Scientist: The surface this nanobody covers on nitrogen regulatory protein P-II from Vallitalea takes in two helical stretches and the loops beside them. Numbering runs sequentially along each chain, not by an antibody scheme.

The target is: MLNCKYILFIVINDVKKSKSVKKKLADLGISRYTVIDTFGLSAIEGCNAKISSKMFNYMNNPDNKKYNKTIFVALPTEEAAISVMDEIEIILDLNSDKTGKGIMFTVPIYKSHGIRI

The starting binder is: EVQLLESGGGEVQPGGSLRLSCAASGFTVEDSFMSWYRQAPGKQREWVSIIVSDTFKLYAESVKGRFTISRDNAKNTLYLQMSSLRAEDTAVYYCARLKVKTIHDIKDPEFLYWGQGTLVTVKP

This is the structural model for those sequences.
Amino acid sequence: MLNCKYILFIVINDVKKSKSVKKKLADLGISRYTVIDTFGLSAIEGCNAKISSKMFNYMNNPDNKKYNKTIFVALPTEEAAISVMDEIEIILDLNSDKTGKGIMFTVPIYKSHGIRI
Amino acid sequence: EVQLLESGGGEVQPGGSLRLSCAASGFTVEDSFMSWYRQAPGKQREWVSIIVSDTFKLYAESVKGRFTISRDNAKNTLYLQMSSLRAEDTAVYYCARLKVKTIHDIKDPEFLYWGQGTLVTVKP
């Protein structure tokens, strides 16, 4: 069993691309990851000081297209995490001058239970 | 037939280098998850390395920085470049084709095929 040393987080603002990201992960032999629905607070900052009420309405409005998807996956080495980031970067077009496409970052795992890769 | 033929084993001094080869026939190395395992006398087989693509390779902690997995897709051949060899690297080395294209469960994998192995002996 490989010891997982890093969590890679992939925040996908263009949620249509989540299928392509999942396909790339499968092509790299990665099938154990978590997908969650998320949103960035800056997407609702125009609501000013009533964040709790506005956040509730924002999350319950089916016409709101500002939420994103966040994937996190445990990877055994820094090199594996960087290699996956490089492959996903192309899919998400993160090197363009256009902002708001998403972010990726890694977090080292100091200690873990229940992780298998 | 599918065949995996390892070669390149032998005796080497500590700190020395060897390159293992695994010639594959009957399938395409490029379309497969290929890996190296080793088994020292009296020990369980242990995973050494896997290549998923030329830019996505994983190594056991005990060999990281010393071993490099690679392939030549035109020759349909898998390689393991071993350097800074130590006595604990003495083992029969096997190349293998994984049954499922996954990096999960690599230490207890299901294989379609194993090679017959090549012996690497690092003198004490």

How do they meet?

Colleague: The binder's CDR2 rests on the helices, while CDR3 follows the target loop from Gly29 to Arg32. All structures here are modelled, and the binding effects are predicted from them, not measured.

Scientist: With that binder as the baseline, what does phenylalanine 56 to valine do in CDR2?

Colleague: Predicted affinity falls. Phe56 lies against the target's helical Leu28 and Ser83, and the mutant has no reliable pose. Valine is probably too short to span them.

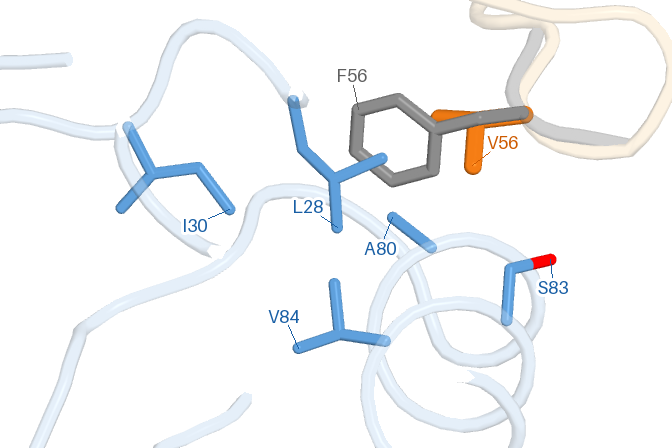
Phenylalanine 56 to valine, with the old side chain gray, the new one orange and target residues, including Leu28 and Ser83, blue. Dashes in these pictures mark polar contacts in a single prediction; only those that persist from model to model count as bonds in the text.

Scientist: And threonine 102 to valine with aspartate 105 to tyrosine, in CDR3?

Colleague: The pair underperforms in silico. Thr102 only grazes target Gly29 and Ser31, but Asp105 forms salt bridges with target Arg32 and Arg116. Losing that charge may be the cost, though the mutant's pose is uncertain and the replacements cannot be separated.

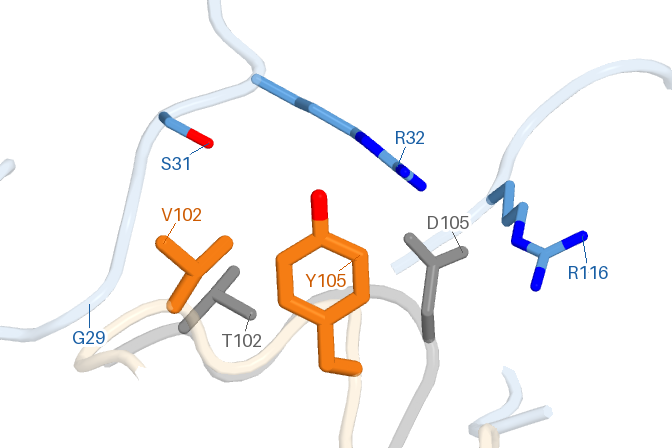
Threonine 102 to valine and aspartate 105 to tyrosine, near target Ser31, Arg32 and Arg116.

Scientist: What about lysine 107 to asparagine, further along CDR3?

Colleague: It is predicted to be tolerated, without gain. Lys107 has no steady partner, and asparagine merely brushes target Pro76. The baseline keeps lysine.

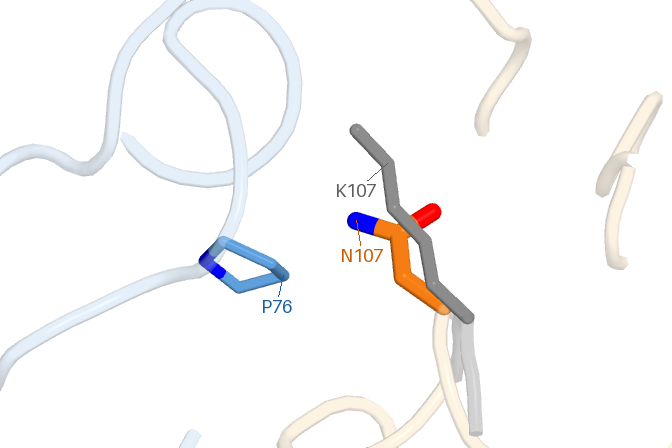
Lysine 107 to asparagine, beside target Pro76.

Scientist: How does valine 52 to leucine fare in CDR2?

Colleague: It scores below the baseline. Val52 sits against target Leu28, where a longer side chain may crowd the fit, although there is no dependable pose to confirm it.

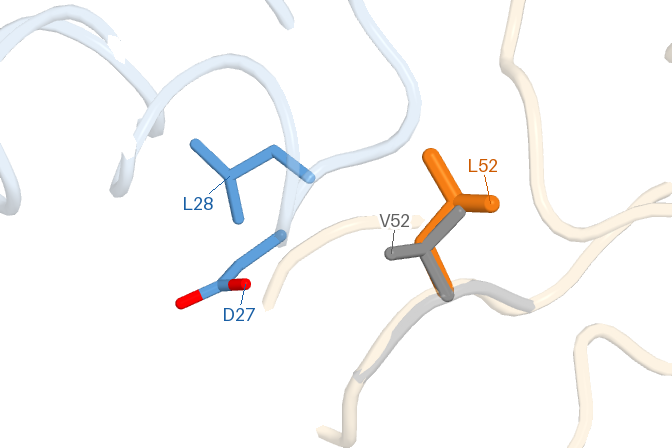
Valine 52 to leucine, with target Asp27 and Leu28.

Scientist: Suppose CDR3 takes histidine 104 to isoleucine and aspartate 105 to tyrosine.

Colleague: That mutant is predicted to bind worse. His104 hydrogen-bonds to the backbone of target Ser31 and Arg32, and nestles against them and Ile117. The new pose is unclear, but isoleucine's side chain cannot make such bonds and tyrosine lacks aspartate's charge, so either could be responsible.

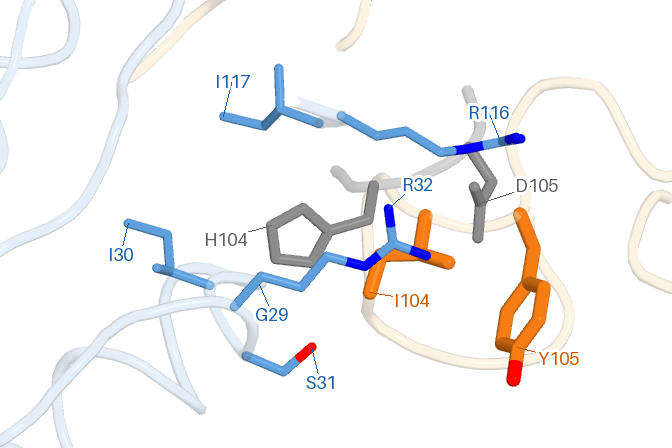
Histidine 104 to isoleucine and aspartate 105 to tyrosine, by target Ser31, Arg32, Arg116 and Ile117.

Scientist: And lysine 101 to threonine with aspartate 105 to leucine, in the same loop?

Colleague: Together they are predicted to be damaging. Lys101 hardly reaches target Gly29, and the mutant cannot be placed with confidence. All three mutants lacking Asp105 suffer, which suggests its salt bridges matter, but each carries a second replacement.

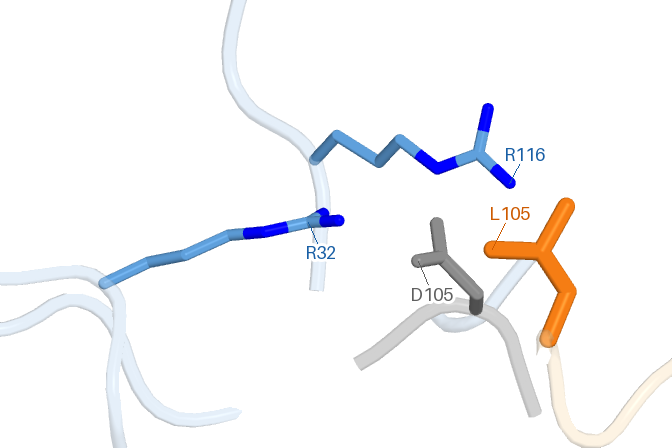
Aspartate 105 to leucine, near target Arg32 and Arg116.

Scientist: What happens with isoleucine 106 to tyrosine?

Colleague: Predicted affinity drops. This CDR3 residue has no stable target contact and the mutant has no trustworthy pose, so contacts do not explain it.

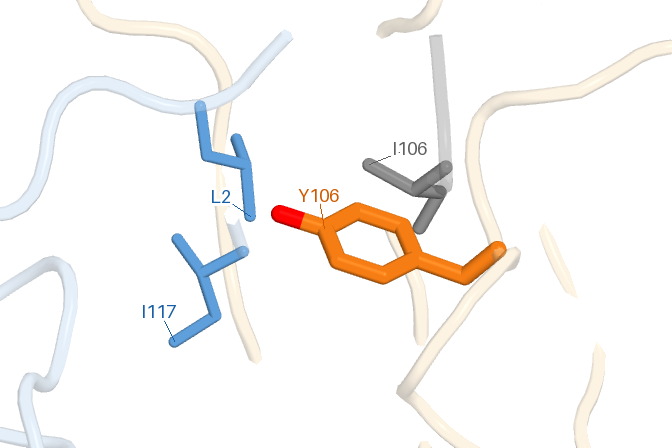
Isoleucine 106 to tyrosine, with target Leu2 and Ile117.

Scientist: How about lysine 107 to tyrosine?

Colleague: It scores about level with the baseline and is not kept. Unlike lysine, the ring leans on target Pro76, and binder Thr102 gains a hydrogen bond to target Ser31. However, Phe33 in CDR1 loses target Leu28, so the changes may cancel.

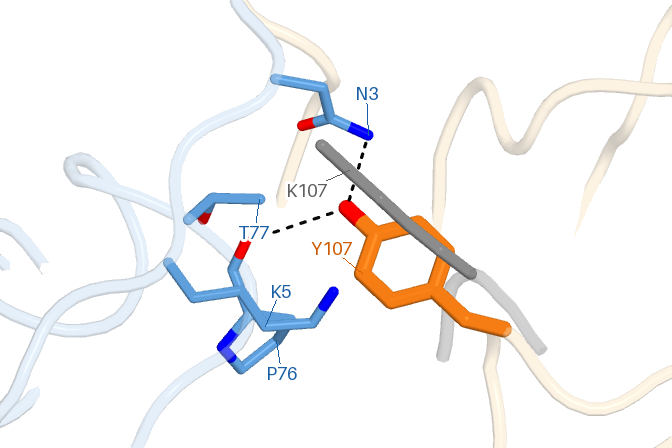
Lysine 107 to tyrosine, beside target Pro76 and Thr77.

Scientist: What does histidine 104 to tryptophan do?

Colleague: Predicted affinity is about unchanged, and histidine stays. Tryptophan also has a ring NH that might bond to the target backbone, but the pose is too uncertain to tell.

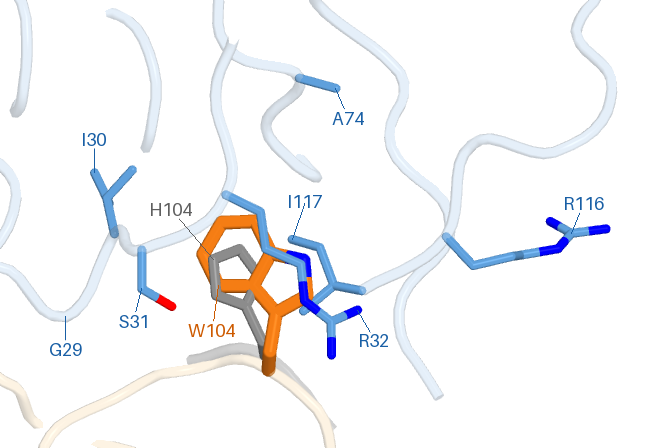
Histidine 104 to tryptophan, among target Ser31, Arg32 and Ile117.

Scientist: And isoleucine 106 to leucine?

Colleague: It underperforms in silico. Again there is no steady contact to lose and no convincing new pose. Since tyrosine also does worse, isoleucine's branching near the backbone may help shape CDR3.

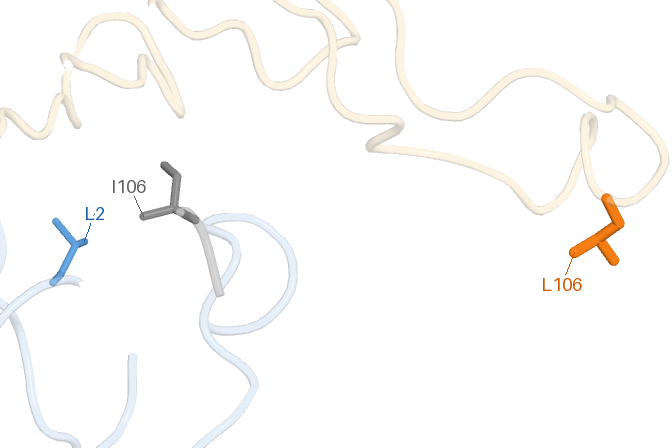
Isoleucine 106 to leucine, near target Leu2.

Scientist: What of histidine 104 to arginine?

Colleague: It is predicted to bind worse, so the starting binder remains the baseline. The pose is unresolved, but a long, flexible cation may fit the target loop less well than histidine's ring, especially beside the target's positive Arg32.

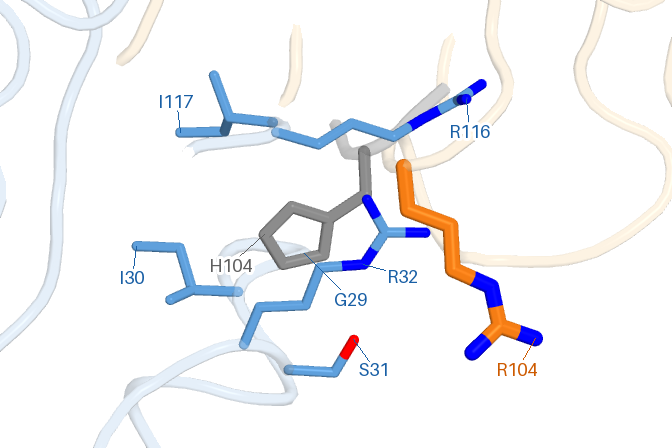
Histidine 104 to arginine, by target Ser31, Arg32 and Arg116.

Scientist: Take lysine 107 to leucine with phenylalanine 111 to lysine, both in CDR3.

Colleague: This mutant outperforms the baseline in silico and takes its place. Leu107 gains a nonpolar contact with target Pro76, while binder Phe33 loses target Leu28. Position 111 has no steady target contact before or after. Neither replacement can take sole credit.

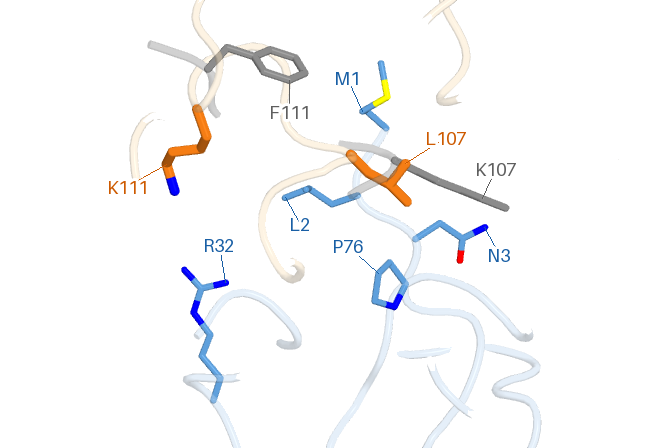
Lysine 107 to leucine and phenylalanine 111 to lysine, with target Leu2, Arg32 and Pro76.

Scientist: From there, what does leucine 107 to asparagine do?

Colleague: Predicted affinity rises, and the baseline now carries Asn107 and Lys111. The pose shifts: residue 107 leaves target Pro76 for Met1 and Leu2, hydrogen-bonding to the Leu2 backbone, a natural partner for an amide. Binder Phe33 regains target Leu28, framework Trp47 trades target Thr77 for Leu2, binder Phe56 trades target Glu87 for Val84, and binder Leu58 loses target Glu79. Asparagine is neutral alongside Phe111, so its benefit seems to depend on Lys111.

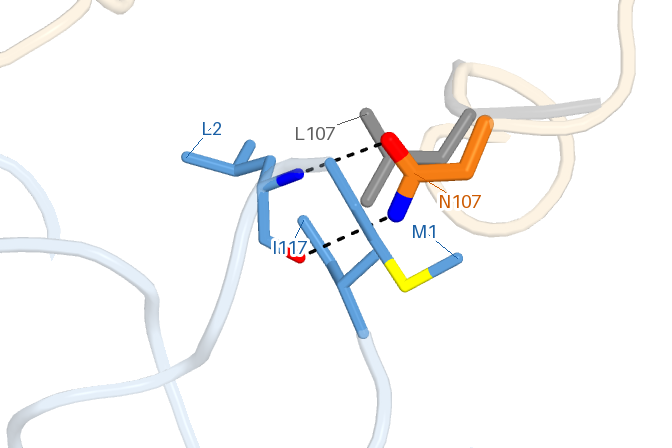
Leucine 107 to asparagine, beside target Met1 and Leu2.

Scientist: How does histidine 104 to tyrosine compare?

Colleague: It scores below the baseline. Tyrosine keeps the hydrogen bond to the target's Arg32 backbone but loses the one to Ser31, along with the Ile117 contact. Binder Ile103 also slips off target Ile30. Bulk alone seems an unlikely cause, given tryptophan's earlier result, so the placement of the polar group may matter more.

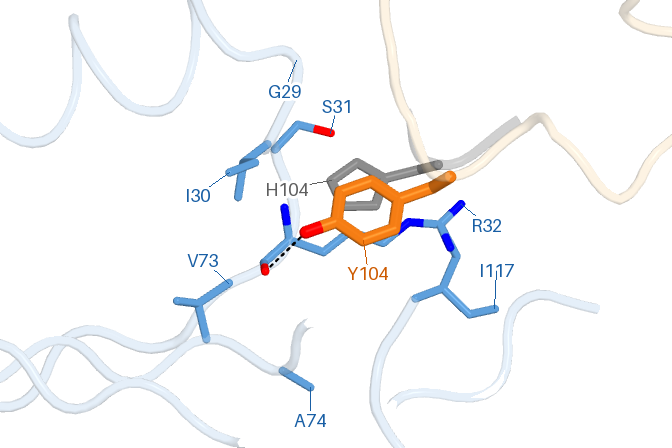
Histidine 104 to tyrosine, among target Ile30, Ser31, Arg32 and Ile117.

Scientist: And next door, isoleucine 103 to serine?

Colleague: Predicted affinity falls steeply. Ile103 packs against target Gly29, Ile30 and Ile117, and its backbone hydrogen-bonds to that of Gly29. The mutant yields no credible pose. Small, polar serine probably gives up the packing that holds this bond in place, and the baseline keeps isoleucine.

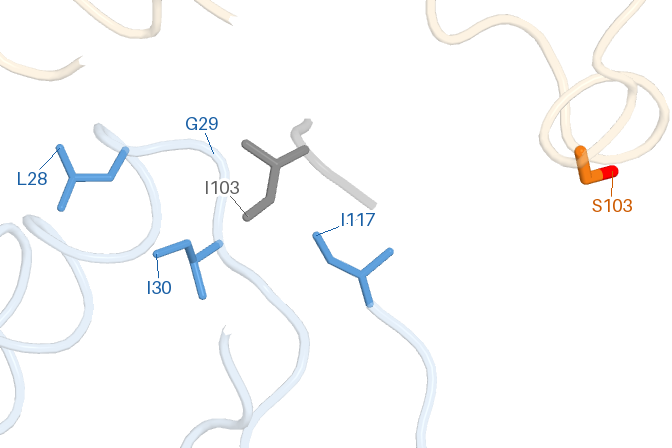
Isoleucine 103 to serine, with target Gly29, Ile30 and Ile117.

Scientist: What about leucine 58 to tryptophan, in CDR2?

Colleague: It is predicted to be strongly advantageous and joins the baseline. Leu58 touches only target Ala80, whereas tryptophan also reaches Leu2, Pro76 and Glu79. Its broad ring appears to fill the space between the helix and the target's N-terminus. Binder Phe56 also gains target Ala80, and binder Tyr59 makes a backbone hydrogen bond to target Glu79.

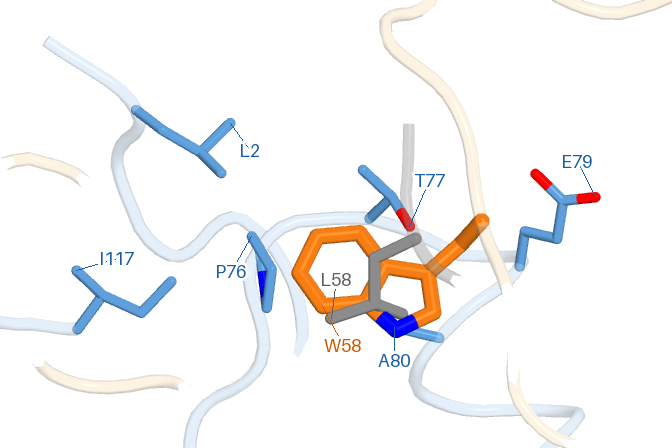
Leucine 58 to tryptophan, among target Leu2, Pro76, Glu79 and Ala80.

Scientist: Which design comes out best overall?

Colleague: The one combining leucine 58 to tryptophan, lysine 107 to asparagine and phenylalanine 111 to lysine. It scores far above the start, with a confidently modelled interface.

Its sequence is: EVQLLESGGGEVQPGGSLRLSCAASGFTVEDSFMSWYRQAPGKQREWVSIIVSDTFKWYAESVKGRFTISRDNAKNTLYLQMSSLRAEDTAVYYCARLKVKTIHDINDPEKLYWGQGTLVTVKP

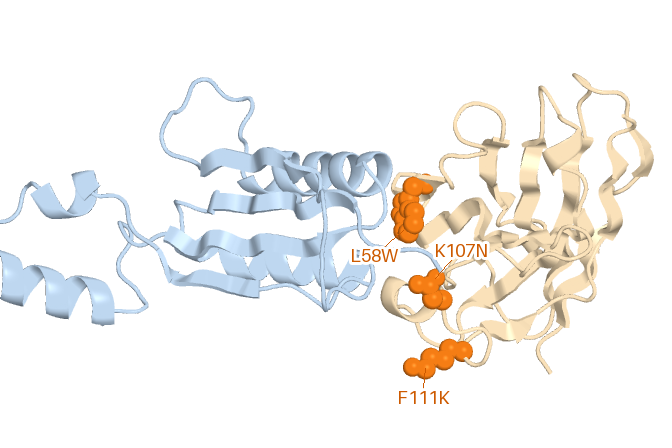
The final complex, with the target pale blue, the binder pale orange and side chains that differ from the start as orange spheres.

Scientist: So what does this target want from a binder?

Colleague: Over the helices, the predictions favor large aromatics at binder positions 56 and 58, with a compact valine at 52. Along the target loop, they favor hydrophobic Ile103 and a ring at 104 that can bond to the backbone, with histidine the best supported. They also favor Ile106, and Asn107 at the target's N-terminus when paired with Lys111.

They disfavor shrinking binder residues 56 or 103, leucine at 52, tyrosine or leucine at 106, and arginine or tyrosine at 104. Replacing Asp105 also looks risky, though its effect is never isolated and its salt bridges do not appear in the final model.